# Substitutions in an antibody Fv modelled against RaiA

The target was the bacterial ribosome-associated translation inhibitor RaiA.

Target sequence: MTMEANVLIHWKGLRNDEDVQIHLSDRCREIAEEFPETQLYELSIEASHRKIQCHGHVNGKQTRVAAHAQDLPTARQAADLVLDKLHRELRREHDKRIFSRRRRAQRDPSKRILQ

Starting Fv, numbered sequentially along each chain: VH: EVQLLESGGGLVQPGGSLRLSCAASGFTFSSYAMTWVRQAPGKGLEWVSSINFDGGDTYYADSVKGRFTISRDNSKNTLYLQMNSLRAEDTAVYYCAKGLNYSGGANYFDLWGRGTLVTVSS VL: DIQMTQSPSSLSASVGDRVTITCRASQSISFLLNWYQQKPGKAPKLLIYAAIALQSGVPSRFSGSGSGTDFTLTISSLQPEDFATYYCQQGRSYPLTFGQGTKLEIK

Co-folded model of the target and the binder:
């Protein structure tokens, strides 16, 4: 019924690390459980000047977010930071829909939200 | 400009040898796995060989194992294919292609050269 | 080895048509399926990777779908420049293998 999110990790100028691959894949799938509209998580990890950078993209139905991190000492650190940023972007998109509903409810006096 | 340019094709007799080169420019060659793909006249695409970004892992189609050797020189941004013991069925256009490194290999080819024709004929 | 079979082998269509080409793998390749376009006398050009991801610079009328063994390339509204041969390719395991091609011709 619900498809697992697909995770593609590109390793540019460095060898893949199986433990890092499993960790990042697990993180991507965890995020995808929160955002079922997402279909493909793509991370591109590149070695440059003895430092690591990462670009990330999430694609799905009507969903497209991207993030970047650079100058990190390890692939895991760079990719984890990118996933944190992608997660925030996905949550921001979700919150826009909730805020739209909340504003409509607040104009109804019987449903006023108490702070 | 980002490009791949093959050279070294030509006419050769069966049992002969030929060395193909592929010159890369406009991208960081040493970051990517590289691949040779061939296409016989009027036929489909056939993967021939791949090499990872640093030359540490090489892969070959069964039809060319033991006869062809893929190599790279990252200081010259150049990919090579040494072809020995050539047969008529090796006649094809040989393409150089850039891929991404997954678990020791390229999974897809996002940049292709123009190809070089190898004809093996008596 | 993973065999890739395309359907149909050839297809005639008119400009503006919706075109669907299918590709079947002899065993599961997950989502690791790529699509290429090739015009006569030219090198192949990547259209779609990872079953659904559109390569940069490729028009949005091209789309991909599928997972496991069955995959589809769709052209939503055929343009004159789309008449070409299309290949699928599995990127799961060596040896990397291509489908036999689908030739798309003008009707």
């Amino acid at each position: 019924m619900t498809m697992e999110a697909n995770v593609l990790i590109h390793w540019k100028g460095l060898r893949n690390d199986e433990d890092v691959q499993i960790h990042l894949s697990d993180r991507c799938r965890e995020i995808a459980e929160e955002f079922p509209e997402t279909q493909l998580y793509e991370l591109s990890i590149e070695a440059s000047h003895r430092k690591i950078q990462c670009h990330g993209h999430v694609n799905g139905k009507q969903t497209r977010v991207a993030a970047h991190a650079q100058d990190l000492p390890t692939a895991r650190q760079a990719a984890d930071l990118v996933l944190d940023k992608l997660h925030r972007e996905l949550r921001r998109e979700h919150d826009k829909r909730i805020f739209s509903r909340r504003r409509r409810a607040q104009r109804d006096p019987s449903k006023r939200i108490l702070q | 400009e980002v490009q791949l340019l093959e050279s070294g094709g030509g006419l050769v007799q069966p049992g002969g040898s030929l060395r193909l080169s592929c010159a890369a420019s406009g991208f960081t060659f040493s970051s990517y796995a590289m691949t040779w793909v061939r296409q016989a006249p009027g036929k489909g695409l056939e993967w021939v060989s791949s090499i990872n970004f640093d030359g540490g892992d090489t892969y070959y189609a069964d039809s060319v194992k033991g006869r062809f050797t893929i190599s790279r020189d990252n200081s010259k941004n150049t990919l090579y294919l040494q072809m020995n013991s050539l047969r008529a069925e090796d006649t094809a256009v040989y393409y150089c292609a850039k891929g991404l490194n997954y678990s020791g290999g390229a999974n897809y080819f996002d940049l292709w050269g123009r190809g070089t024709l190898v004809t093996v004929s008596s | 080895d993973i065999q890739m079979t395309q359907s149909p082998s050839s297809l005639s269509a008119s400009v503006g048509d919706r075109v669907t080409i299918t590709c079947r793998a002899s065993q599961s390749i997950s989502f690791l399926l790529n699509w290429y376009q090739q015009k006569p006398g030219k090198a192949p050009k990547l259209l779609i990777y990872a079953a659904i991801a559109l390569q940069s610079g490729v028009p949005s009328r091209f789309s991909g779908s599928g997972s496991g063994t069955d995959f589809t390339l769709t052209i939503s509204s055929l343009q004159p420049e789309d008449f070409a041969t299309y290949y699928c390719q599995q990127g799961r395991s060596y040896p990397l293998t291509f489908g036999q091609g689908t030739k798309l011709e003008i009707k």

All structures and binding effects here were predicted by computer, not measured in experiments.

## The heavy-chain loops and light CDR-L1

The first mutant combined heavy D57Y, heavy L100P and light F31D, and its predicted affinity fell sharply. Originally, heavy D57 in CDR-H2 formed a salt bridge with target R15, heavy L100 in CDR-H3 lay against target H10 and K12, and light F31 in CDR-L1 covered target N6, V7 and L40. The mutant could not be placed reliably on RaiA. Losing a charge pair, constraining a loop with proline and putting a carboxylate on a partly hydrophobic patch could each have hurt. The starting Fv remained the working design.

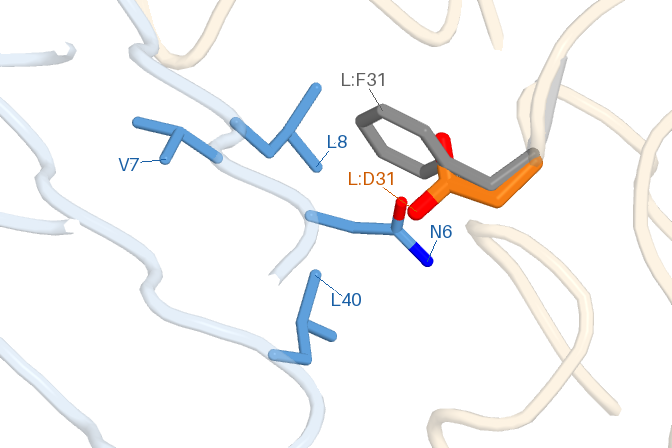
Light F31D overlaid on the earlier pose near target N6, V7, L8 and L40, with the old side chain gray, the new one orange and target residues blue. The close-ups each come from a single predicted structure, whose polar contacts are dashed; the text goes by what most predictions agree on, which may be fewer bonds.

Heavy L100A with heavy Y102G was predicted to stabilize the complex. A100 only grazed target H10 and K12, and G102 gave up the tyrosine's packing against target L8. In exchange, heavy G102 and S103 gained main-chain hydrogen bonds with target W11, while heavy N101 settled against H10 and bonded to the W11 backbone. Smaller side chains probably let CDR-H3 lie closer along this strand, though neither substitution was tested alone. Both were carried forward as the new working design.

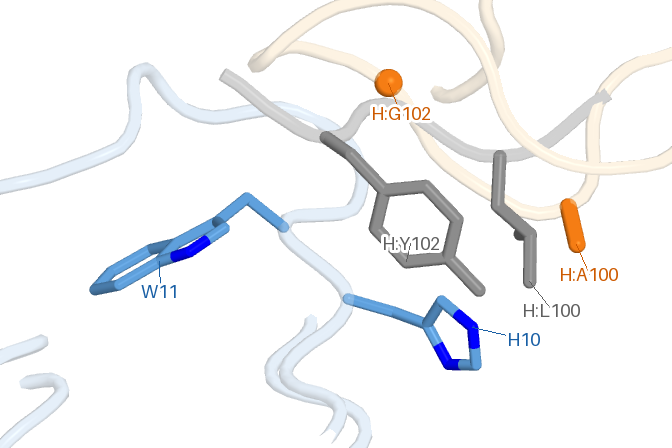
Heavy L100A and Y102G near target H10 and W11, with the old binder overlaid on the new pose.

## CDR-H2 and CDR-H3 along the target's H10 to R15 stretch

Pairing heavy N52S with heavy Y108R lowered predicted affinity steeply. N52 in CDR-H2 had just brushed target R15, and Y108 in CDR-H3 had rested on target H10. The Fv adopted a different pose, in which neither replacement kept a stable contact. That shift left the responsible substitution unclear, and the pair was dropped.

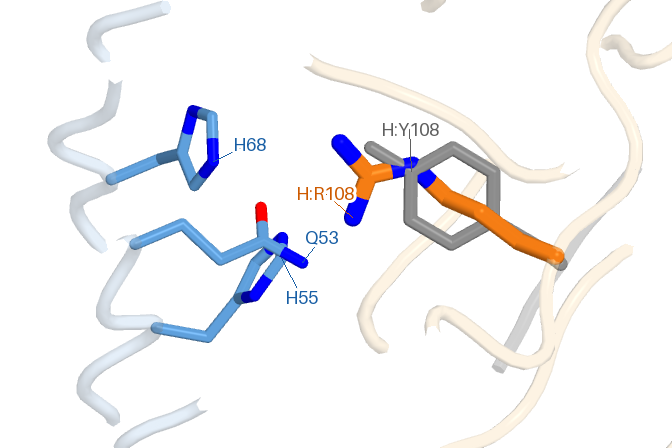
Heavy Y108R near target Q53, H55 and H68, with the old binder overlaid on the new pose.

Heavy G56S with heavy N101D left predicted affinity essentially unchanged. Where glycine had hardly reached target R15, S56 hydrogen-bonded to it. D101 still lay against target H10 and now bonded to that residue instead of the W11 backbone. Meanwhile, heavy S103 lost its hydrogen bonds to the backbone of target W11, L14 and N16. Gains and losses may have cancelled, and the working design stayed as it was.

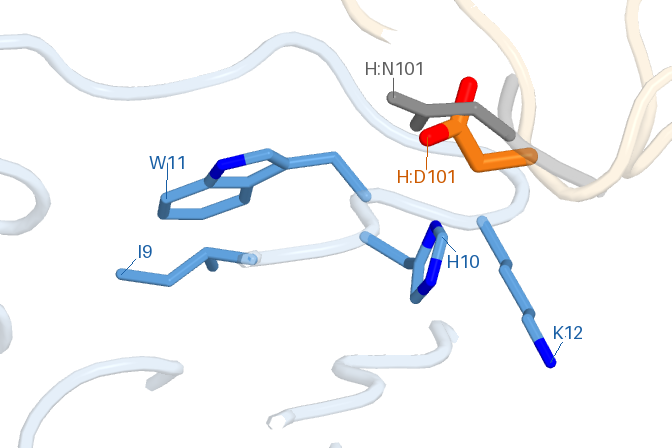
Heavy N101D beside target I9, H10, W11 and K12.

Heavy F53S and heavy D57I together were predicted to destabilize the complex greatly. F53 in CDR-H2 had spread its ring over target G13, L14 and R15, while D57 paired with the arginine's charge. Neither replacement held on to RaiA, plausibly because serine offers little surface and isoleucine no charge. Heavy S31 also let go of target K12 and G13, and heavy N101 lost its bond to W11. Neither substitution was kept.

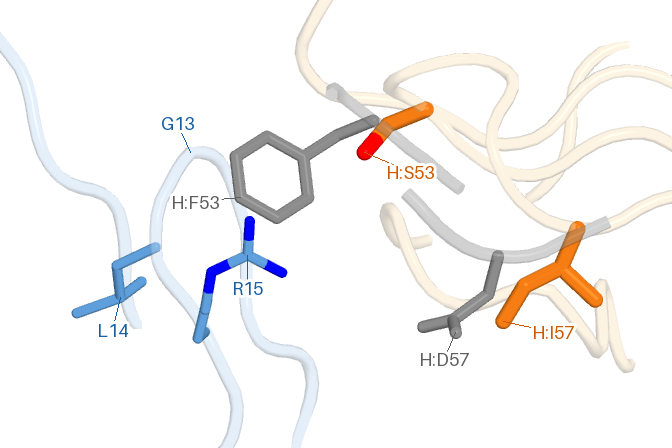
Heavy F53S and D57I beside target G13, L14 and R15.

## Light position 31 and the heavy-chain loops

Predicted affinity fell with heavy D54E and light F31Y. Heavy E54 preserved the aspartate's salt bridge with target R15. Light F31 had contacted target N6, V7, L8 and L40, whereas tyrosine kept N6 and V7 and bonded to the V7 backbone but no longer packed on the leucines. A hydrogen bond may have been poor compensation for that hydrophobic contact, although the longer glutamate could also have carried a cost. The mutant was set aside.

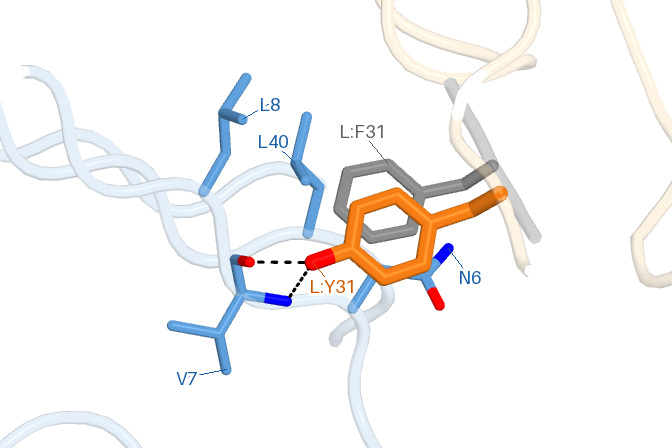
Light F31Y beside target N6, V7, L8 and L40.

At the same positions, heavy D54P and light F31W brought a large fall in predicted affinity and were discarded. No dependable pose emerged, so the new contacts were unknown. Proline could not replace the salt bridge to target R15, and tryptophan may have been too bulky for the patch around target L8 and L40.

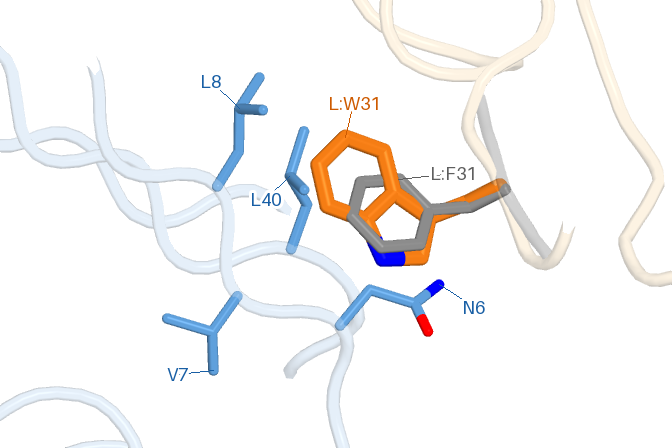
Light F31W overlaid on the earlier pose near target N6, V7, L8 and L40.

Heavy A100D with heavy S103Q was predicted to destabilize the complex. D100 turned alanine's glancing contact into packing and a hydrogen bond with target H10. However, Q103 only skimmed target I9, W11, R15 and N16, without serine's bonds to the backbone. Heavy N101 also stopped packing on H10, and heavy G102 lost its main-chain bond to W11. The larger residues may have disturbed the loop's close fit, and neither was retained.

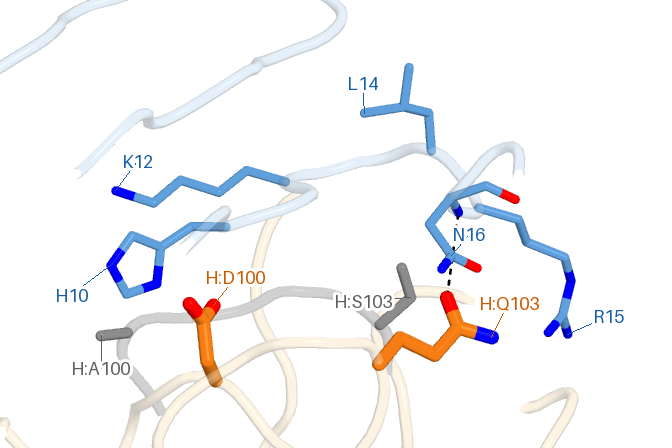
Heavy A100D and S103Q near target H10, K12, L14, R15 and N16, with the old binder overlaid on the new pose.

For heavy N101M with light F31K, predicted affinity dropped a long way. The model found no trustworthy placement for this Fv. Methionine lacked the amide that could bond to the target W11 backbone, and lysine put a charge where phenylalanine had covered target L8 and L40. Either might explain the fall, and the working design was unchanged.

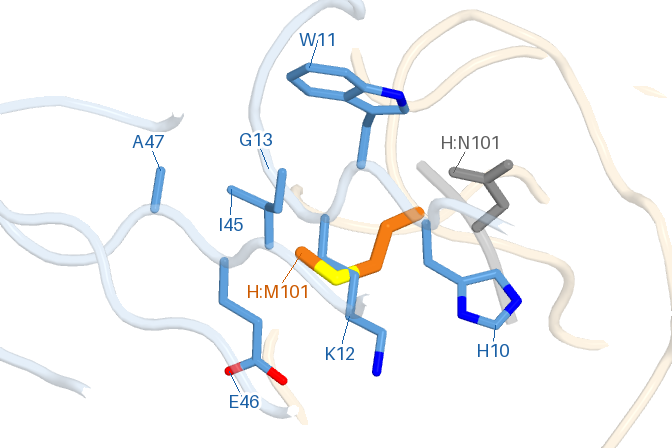
Heavy N101M overlaid on the earlier pose near target H10 to G13 and I45 to A47.

## CDR-H3 and its neighbours around target W11

Heavy Y32P, D57R and G102L were together predicted to destabilize the complex severely. P32 in CDR-H1 lost the tyrosine's contact with target K12. R57 lost the salt bridge to target R15, which it would be expected to repel. L102 packed against target L8 and H10 in place of glycine's main-chain bond to W11. Heavy S103 found target Q21, but heavy S31 and F53 lost contacts with G13, and heavy N101 with H10. New hydrophobic packing apparently could not offset such widespread losses, and the mutant was rejected.

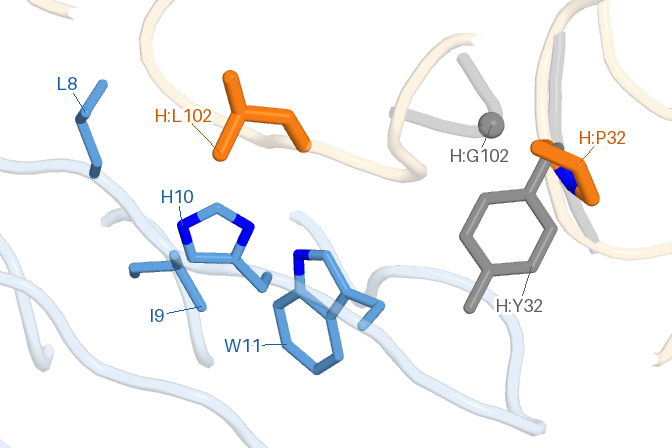
Heavy G102L and Y32P with target L8, I9, H10 and W11, with the old binder overlaid on the new pose.

Combining heavy G102E, heavy S103T and light S30G also cut predicted affinity sharply. E102 kept the main-chain bond to target W11, but T103 lost serine's hold on W11, L14 and N16. Heavy N101 switched its hydrogen bond from W11 to H10, and light G30 lost a faint contact with target N6. These changes did not clearly explain so large a fall. None of the substitutions was carried forward.

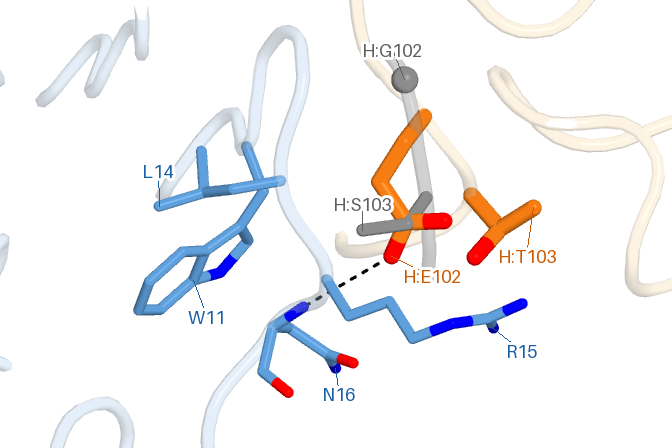
Heavy G102E and S103T beside target W11, L14, R15 and N16.

Heavy D57N, N101G and Y108W produced a large predicted destabilization and were likewise dropped. The pose was too uncertain to assign contacts. The substitutions neutralized a partner of target R15, removed a side chain that lay on target H10 and enlarged a ring next to that histidine, and their effects could not be separated.

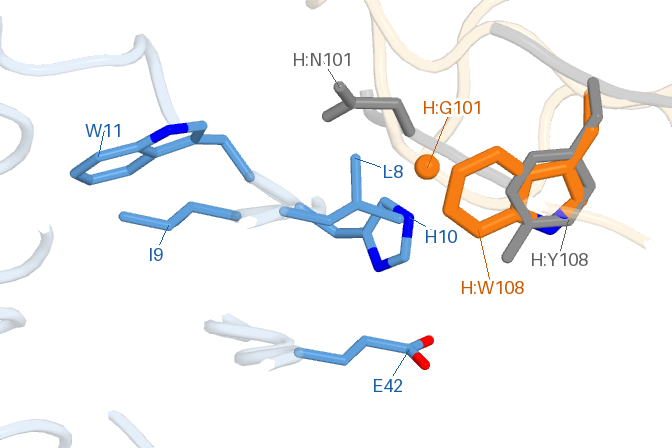
Heavy N101G and Y108W overlaid on the earlier pose near target L8 to W11 and E42.

With heavy S31T and heavy S103T, predicted affinity fell. T31 in CDR-H1 preserved the packing on target K12 and the main-chain bond to G13, and added packing on G13. T103 traded serine's hydrogen bonds for loose contact with target W11, L14 and R15. Its branched side chain may have fitted poorly, though its effect was not isolated. The working design stood.

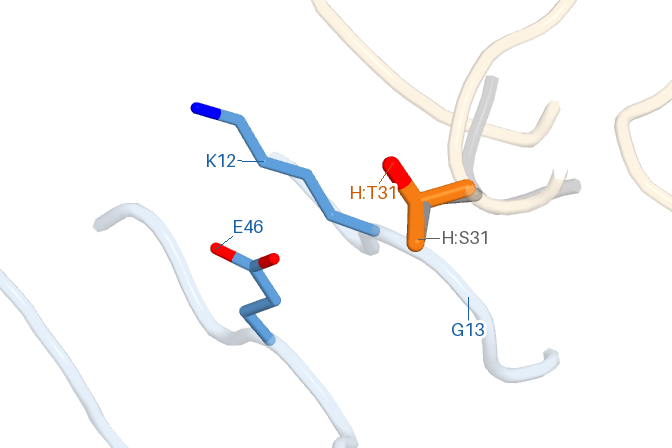
Heavy S31T beside target K12, G13 and E46.

Heavy G56S, N101D and Y108R together raised predicted affinity. As before, S56 bonded to target R15, D101 packed against and bonded to H10, and heavy S103 lost its bonds to the target backbone. R108 exchanged tyrosine's packing on H10 for a salt bridge with target E42. Since G56S and N101D had been neutral as a pair, the gain pointed to Y108R in this background, probably through that charge pair. Its earlier result with N52S suggested that it depended on its companions. All three substitutions entered the working design.

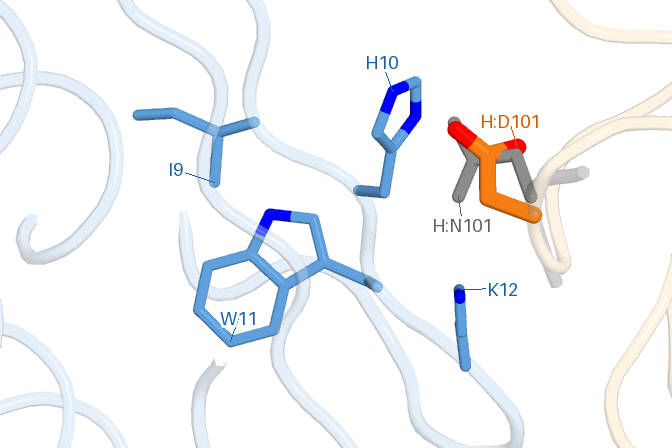
Heavy N101D beside target I9, H10, W11 and K12.

## The whole interface

The best design carried heavy G56S, L100A, N101D, Y102G and Y108R. Its predicted affinity was far above that of the starting Fv, and its interface was modelled with confidence.

Final Fv: VH: EVQLLESGGGLVQPGGSLRLSCAASGFTFSSYAMTWVRQAPGKGLEWVSSINFDGSDTYYADSVKGRFTISRDNSKNTLYLQMNSLRAEDTAVYYCAKGADGSGGANRFDLWGRGTLVTVSS VL: DIQMTQSPSSLSASVGDRVTITCRASQSISFLLNWYQQKPGKAPKLLIYAAIALQSGVPSRFSGSGSGTDFTLTISSLQPEDFATYYCQQGRSYPLTFGQGTKLEIK

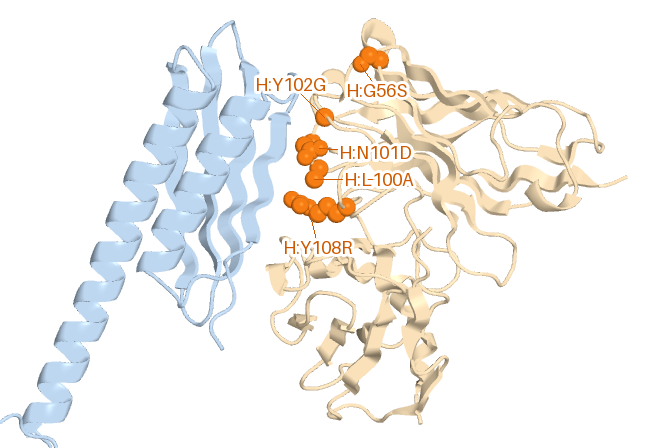
The final complex, with the target pale blue, the binder pale orange and side chains that differ from the start as orange spheres.

The predictions favored a CDR-H3 able to lie close along target H10 and W11, with small residues at heavy 100 and 102 and a main-chain bond from G102. They also favored heavy D101 against H10 together with heavy R108 against target E42, which light Y49 contacted as well.

Around target K12 to R15, the preferred arrangement was heavy S31 and Y32 on K12, the aromatic heavy F53 across the loop, and acidic D54 and hydroxyl-bearing S56 on R15. On the light chain, it was nonpolar side chains: F31 on target N6, L8 and L40, A50 on L40, and I52 on Q39.

The substitutions to avoid were less certain, because none was made alone. Predicted affinity fell in every mutant that introduced a proline, replaced light F31 or heavy D57, or enlarged heavy S103, even though D57 and S103 were not among the final design's main contacts. Overall, the predictions favored preserving the backbone pairing at W11 and matching the target's charges over adding bulk.